# Shaping a minibinder against a bS18 acetyltransferase

## The starting design

The starting design was a 67-residue minibinder with three helices, set against the [ribosomal protein bS18]-alanine N-acetyltransferase from Sphingomonadales.

Target sequence: MTKEIEIVEADARDIEEVMTVMNLAFDPRNGEAWTAAQCAGALSLPGSVLFLARSGRRALGFALARSVADEAELLLIAVRPDSQRSGAGKTLVGKIVSSYASKAIKKIHLEVRTDNPALAFYGRLGFVQSGLRRNYYRRSDGQFTDAATLSLEIV

Starting binder: SREELRAYINFLKAIAEDMLEEAKSEEERELIRRILRFLDKAGDLSAEEFRRQYSRYWEEYRRFFPQ

None of these binders was made or tested; all structures and binding effects were computed.

Binder helix 1 lay along the target from Thr35 to Ser44, touching it with Tyr8, Leu12, Ile15, Met19 and Glu22. Helix 3 placed Tyr54 and Trp58 against the target's Leu45, while Glu59 and Arg62 formed salt bridges with the target's Arg66 and Glu73, respectively. The binder's tail reached the target's Trp34, Gln38 and Tyr137.

Each candidate was built from, and compared with, the best design so far, called the baseline. Changes always refer to binder positions.

## Helix 3 and the tail

With R51L+Y54F+R62E+F65W, the binder was predicted to bind much less tightly. It could not be placed reliably, so its new contacts were unknown. Phe54 lacked the hydroxyl that had bonded to the target's Ser44, and Glu62 put a negative charge where arginine had paired with the target's Glu73. Either could have hurt, but neither was isolated, and the baseline stood.

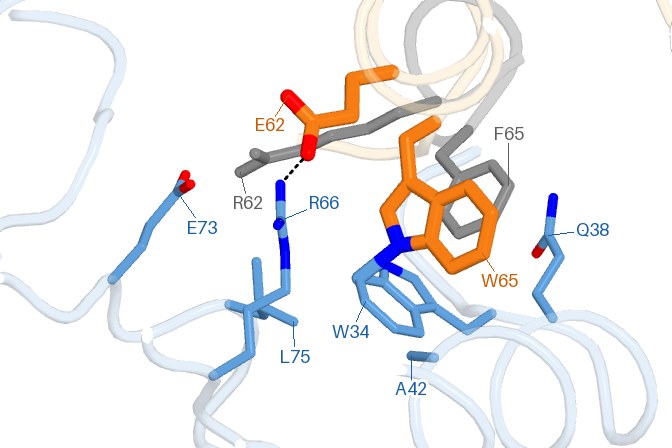
F65W and R62E near the target's Trp34, Gln38 and Glu73, with old side chains gray, new ones orange and target residues blue. The close-ups each come from a single predicted structure, whose polar contacts are dashed; the text counts only contacts that most of the models share.

The takeaway for D18Q+S55T was that predicted binding improved greatly. In helix 1, Gln18 rested against the target's Ala37, which aspartate had only grazed. In helix 3, Thr55 brushed the target's Leu45, Pro46 and Arg66, where serine had made no lasting contact. Binder Tyr61 also gained a hydrogen bond to the target's Gln38. A longer, neutral side chain and an added methyl group plausibly suited these mostly nonpolar surfaces, though the credit could not be divided. The pair entered the baseline.

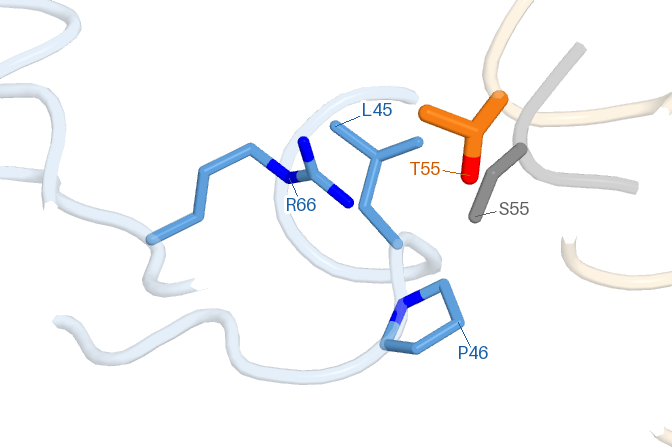
S55T beside the target's Leu45, Pro46 and Arg66.

The F65L candidate came next, and its computed binding was stronger than the baseline's. Leucine kept phenylalanine's packing against the target's Trp34 and Gln38, though not its backbone hydrogen bond to Trp34. Binder Tyr54 regained its bond to the target's Ser44, while binder Arg63 lost its hold on Tyr136 and Arg138. The smaller hydrophobic side chain may have fitted more comfortably, and it was kept.

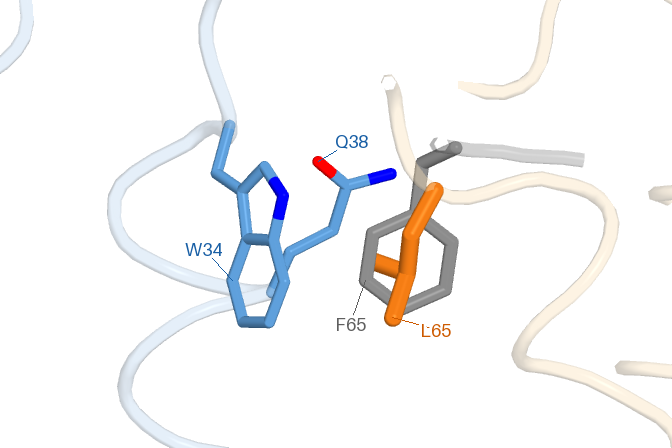
F65L beside the target's Trp34 and Gln38.

## The ends of helix 1

For E22K, predicted affinity fell. Glu22 had hydrogen-bonded to the target's Thr35 and lain against it, whereas lysine hardly reached it, and binder Gln18 lost contact with Ala37. A carboxylate can accept a hydrogen bond from threonine and lysine's ammonium group cannot, which probably contributed. Glu22 stayed.

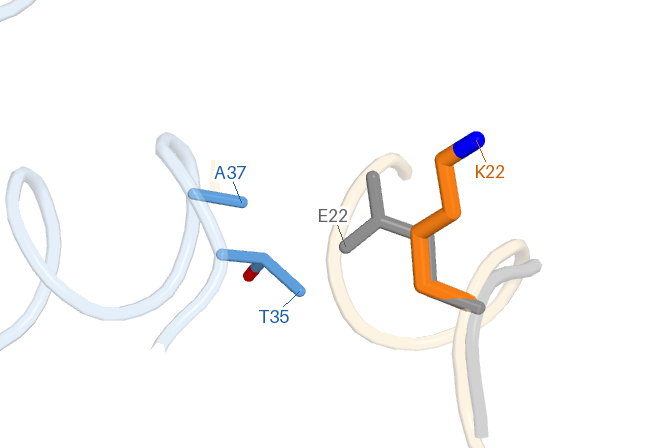
E22K near the target's Thr35 and Ala37.

Owing to Y8W+F11Y+R62K, the modelled complex strengthened. Trp8 lay against the target's Ser44 instead of bonding to its backbone. Tyr11 lightly touched the target's Ala12 and Ala40, where phenylalanine had made no regular contact, and Lys62 preserved the salt bridge to Glu73. These modest shifts did not single out a cause. All three changes were carried forward.

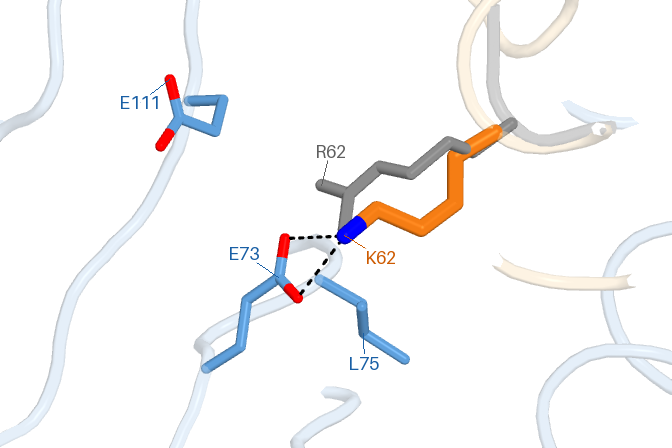
R62K near the target's Glu73, Leu75 and Glu111.

## Around binder position 58

The bottom line on D40N+W58F+E59D was that predicted binding was about unaffected. Position 40, in helix 2, stayed off the interface. Phe58 kept the target's Ala42 and Leu45 covered, trading Gly41 for Leu75. Asp59 formed a salt bridge with the target's Arg66 but, like glutamate, sat near the similarly charged Glu73. The new bridge brought no evident net benefit, and the baseline was retained.

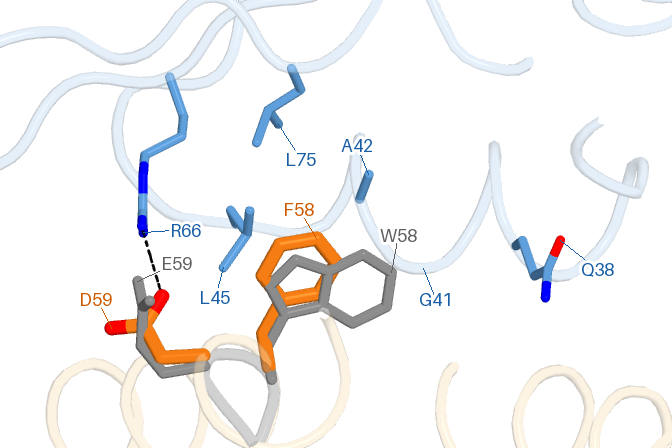
W58F and E59D near the target's Ala42, Leu45, Arg66 and Leu75.

With I15V+W58F, the binder appeared in the model to bind about as tightly. Val15 still met the target's Ala37 and Ala40, and Phe58 still met Gly41, Ala42 and Leu45. Binder Tyr54 switched its hydrogen bond from the target's Ser44 to the Gly41 backbone. Both smaller side chains seemed sufficient for this surface, but neither was adopted here.

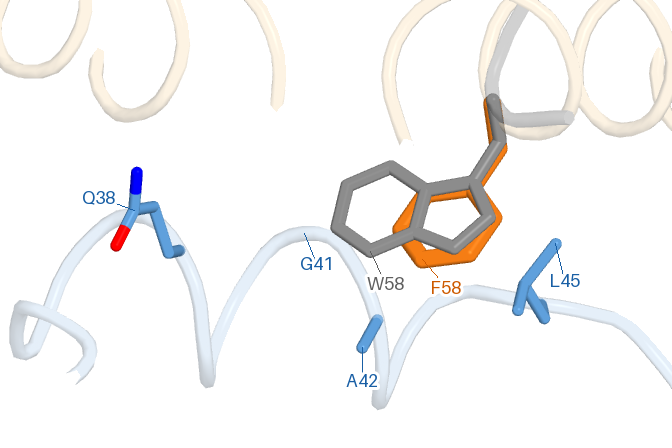
W58F near the target's Gly41, Ala42 and Leu45.

For L12Q+E59Y+K62R+L65W, the takeaway was that predicted binding deteriorated sharply. Gln12 and Tyr59 gained hydrogen bonds to the target's Ser44 and Arg66, Arg62 kept the Glu73 bridge, and Trp65 extended to Ala42. However, binder Tyr54 lost Ser44 and binder Trp58 lost Gly41. Bulkier residues may have disturbed the seating of helix 3, so new hydrogen bonds alone were a poor guide. The candidate was dropped.

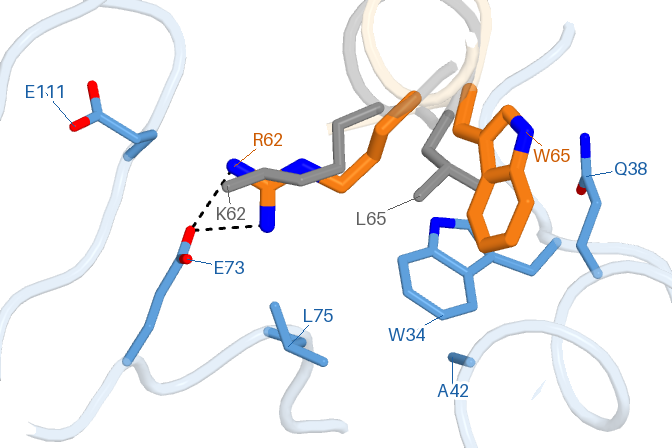
L65W and K62R near the target's Trp34, Gln38, Ala42 and Glu73.

The R51K+W58F candidate had computed binding on par with the baseline's. Lys51 leaned on the target's Pro46 as arginine had, and Phe58 held Ala42 and Leu45 while losing Gly41. Both conservative changes apparently preserved the contacts that mattered. The baseline did not move.

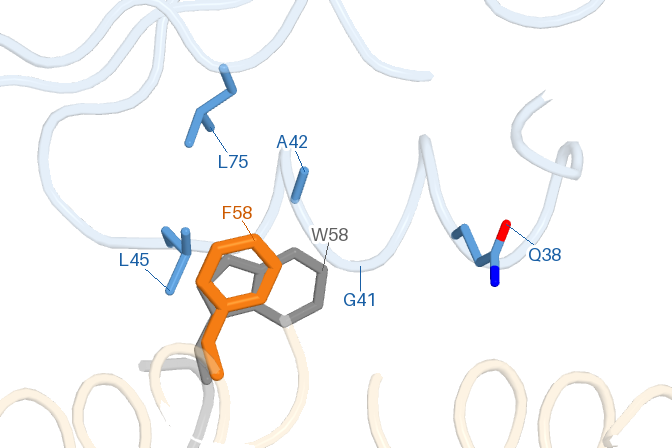
W58F with the target's Gly41, Ala42, Leu45 and Leu75.

## Across helices 1 and 3

For Q18R+E22L+Y54N+P66K, predicted affinity fell steeply, and no dependable binding arrangement emerged. The replaced residues had contacted the target's Ala37, Thr35, Ser44 and Leu45, and the loop from Gly31 to Trp34. Leucine could not reproduce Glu22's hydrogen bond, and asparagine lacked Tyr54's ring. Disturbing so many sites plausibly undid the fit, and nothing was kept.

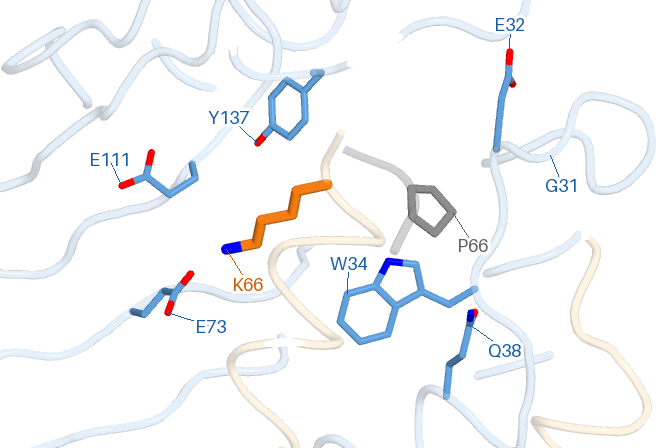
P66K, laid onto the earlier design's pose, near the target's Gly31, Glu32 and Trp34.

Owing to W8M+I15Q+T55D+W58L, the modelled complex weakened greatly. Met8 only skimmed the target's Ser44, Gln15 lost Ala37, and Leu58 retained only Leu45. Binder Tyr54 also let go of Ser44. Asp55 gained a salt bridge with the target's Arg66, but this apparently could not offset the thinner packing. The candidate was set aside.

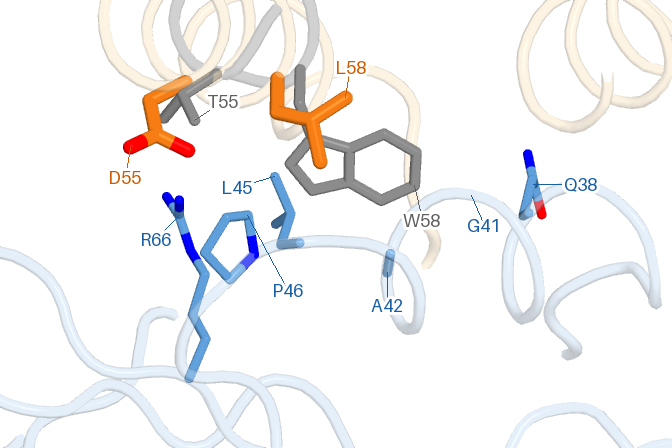
W58L and T55D near the target's Gly41, Ala42, Leu45 and Arg66.

The bottom line on K13Q+Y57L was essentially unchanged predicted binding. Neither position, in helix 1 and helix 3 respectively, had a persistent target contact before or after, which probably explained the tolerance. The baseline remained.

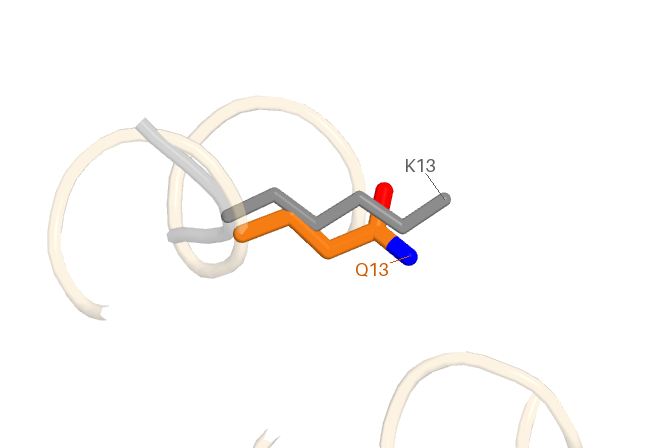
K13Q, with no target residue close enough to be drawn.

With Y11W+M19E+E28S+K62E, the binder was expected to bind far less tightly, and its position on the target was uncertain. Tyr11 and Glu28 had made only glancing contacts. Met19 had lain against the target's Ala37, a nonpolar site unlikely to welcome a charge, and Lys62 had paired with the target's Glu73. Both candidates carrying Glu62 thus fared badly, consistent with repulsion, though each had other changes. This one was also discarded.

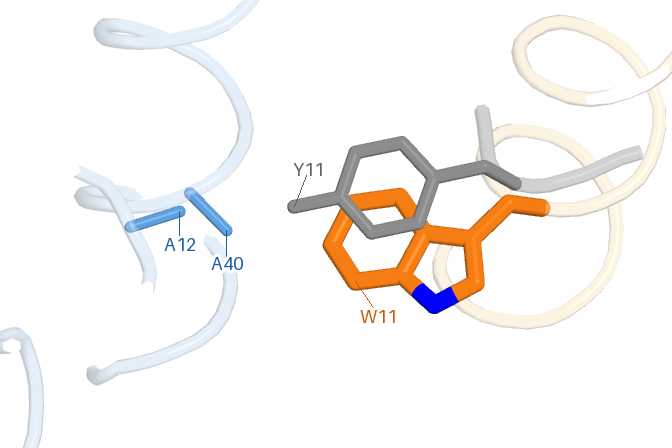
Y11W, laid onto the earlier design's pose, near the target's Ala12 and Ala40.

## The target's Trp34, Thr35 and Gln38

The takeaway for L65S was that predicted binding deteriorated. Serine still touched the target's Trp34 but lost Gln38, and new bonds from binder Arg63 to the backbone of Asn135 and Tyr136 did not compensate. Since leucine had also outperformed phenylalanine, this site seemed to prefer a medium-sized hydrophobic side chain. Leu65 stayed.

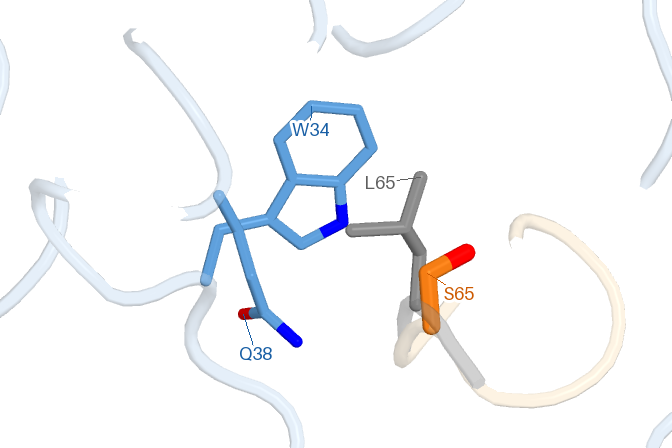
L65S beside the target's Trp34 and Gln38.

For the E22D+R51Q+Y61H candidate, computed binding was weaker than the baseline's. Asp22 kept the hydrogen bond to the target's Thr35, and Gln51 stayed against Pro46. His61, however, lost both the hydrogen bond and the packing that tyrosine had made with the target's Gln38. Its shorter reach was the likeliest cause, though it was not tried alone. None of these was retained.

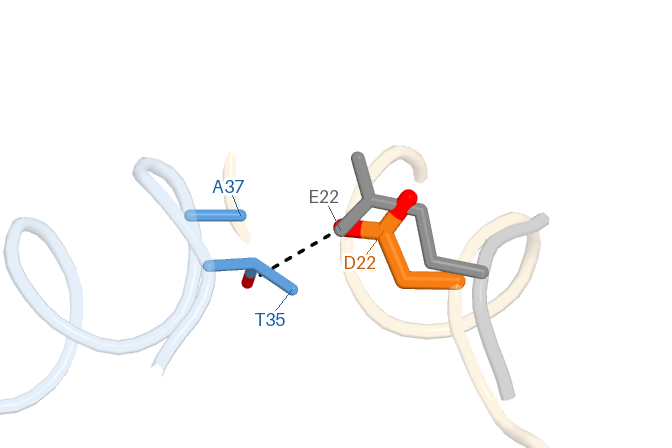
E22D near the target's Thr35 and Ala37.

For E22W+E28G+L65Y+P66F, predicted affinity fell a long way, leaving no trustworthy pose. Large aromatic rings replaced the residues that had fitted the target's Thr35, Trp34 and Gln38, and glycine may have loosened helix 2. Crowding was plausible, but the contacts could not confirm it. The baseline stood.

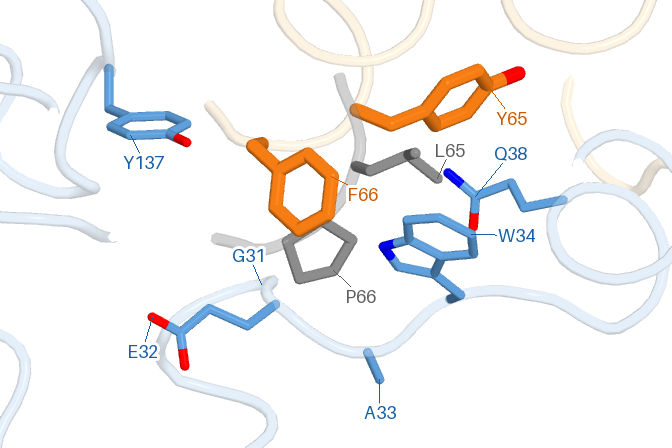
P66F and L65Y near the target's Gly31, Glu32, Trp34 and Gln38.

## The target's alanine patch and the loops near the tail

After I15V, the modelled complex held about as well as before. Valine touched the target's Ala37 and Ala40 just as isoleucine had, suggesting that isoleucine's extra carbon mattered little. Ile15 remained.

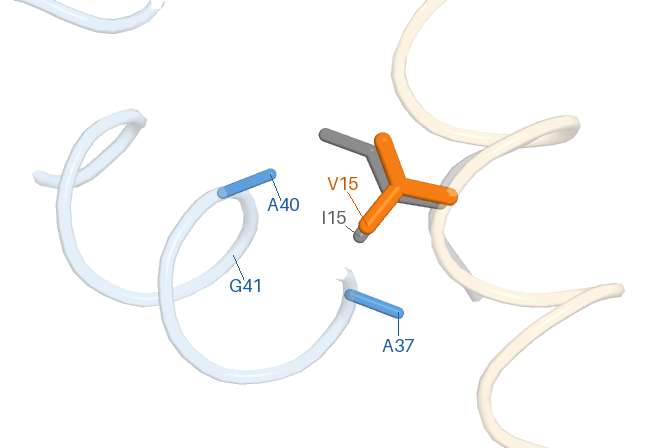
I15V near the target's Ala37, Ala40 and Gly41.

The bottom line on W8Y+F50A+W58F+P66M was improved predicted binding. Tyr8 restored the hydrogen bond to the target's Ser44 backbone, position 50 stayed off the interface, and Phe58 kept tryptophan's partners. Binder Tyr54 again shifted its bond to the Gly41 backbone. The largest rearrangement came at position 66: proline had lain along the target's Gly31 to Trp34, whereas methionine settled against Arg113, Tyr137 and Arg139. Its flexible, nonpolar chain could suit that ring and the arginine stems, although it was not isolated. All four changes entered the baseline.

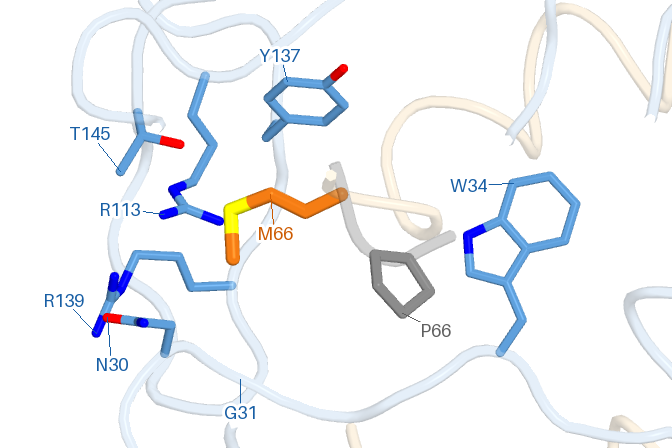
P66M near the target's Trp34, Arg113, Tyr137 and Arg139.

With I15V+A16V, the binder was predicted to bind about as tightly. Val15 kept the target's Ala37 and Ala40 but lost Gly41, apparently at little cost, and position 16 remained out of contact. Neither change was adopted.

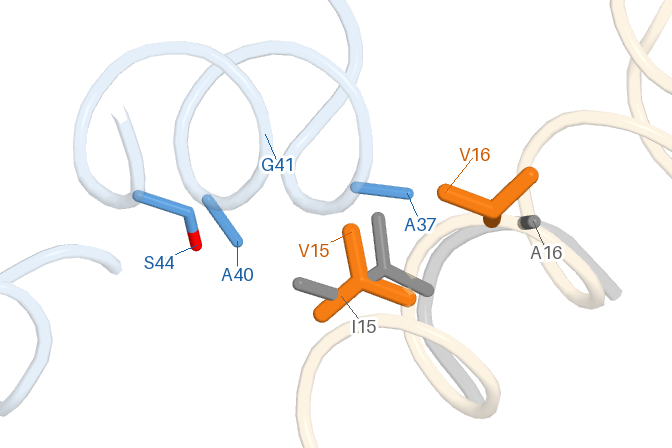
I15V and A16V near the target's Ala37, Ala40, Gly41 and Ser44.

## The whole interface

The best design came from W8Y+F50A+W58F+P66M. Relative to the start it carried F11Y+D18Q+F50A+S55T+W58F+R62K+F65L+P66M, with position 8 back at tyrosine. It was predicted to bind far better than the start, with a confidently modelled interface.

Final binder: SREELRAYINYLKAIAEQMLEEAKSEEERELIRRILRFLDKAGDLSAEEARRQYTRYFEEYKRFLMQ

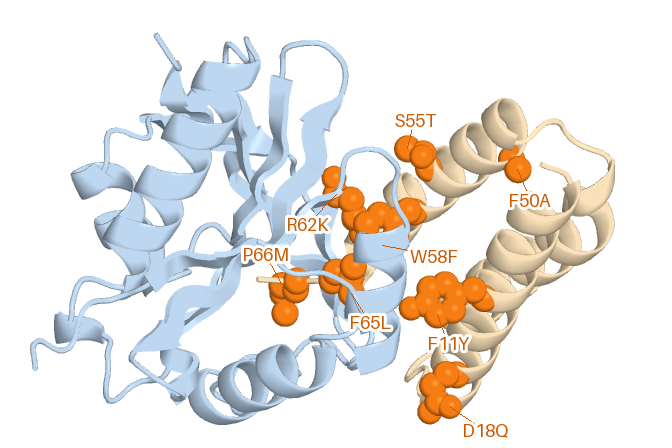
The final complex, with the target pale blue, the binder pale orange and side chains that differ from the start as orange spheres.

## What this target wants

The predictions favored close, largely nonpolar coverage of the target from Ala37 to Leu45. On the binder, that meant isoleucine or valine at 15, methionine at 19, and phenylalanine or tryptophan at 58, supported by the Gln18 and Thr55 pair. In the tail, they favored leucine at 65 against the target's Trp34 and Gln38, and the best design placed Met66 against Tyr137.

Around this core, the better-scoring designs had an aromatic residue at 8, tyrosines at 54 and 61 for packing and hydrogen bonding, an acid at 22 facing the target's Thr35, and lysine or arginine at 62 facing its Glu73.

The clearest predicted penalties came from lysine at 22 and serine at 65. Combined changes also cautioned against an acid at 19 or 62, tryptophan or tyrosine at 65, and smaller or more polar replacements for the packing residues at 15, 54 and 61, or leucine at 58. In these predictions, an added salt bridge or hydrogen bond did not rescue a design that had lost its packing.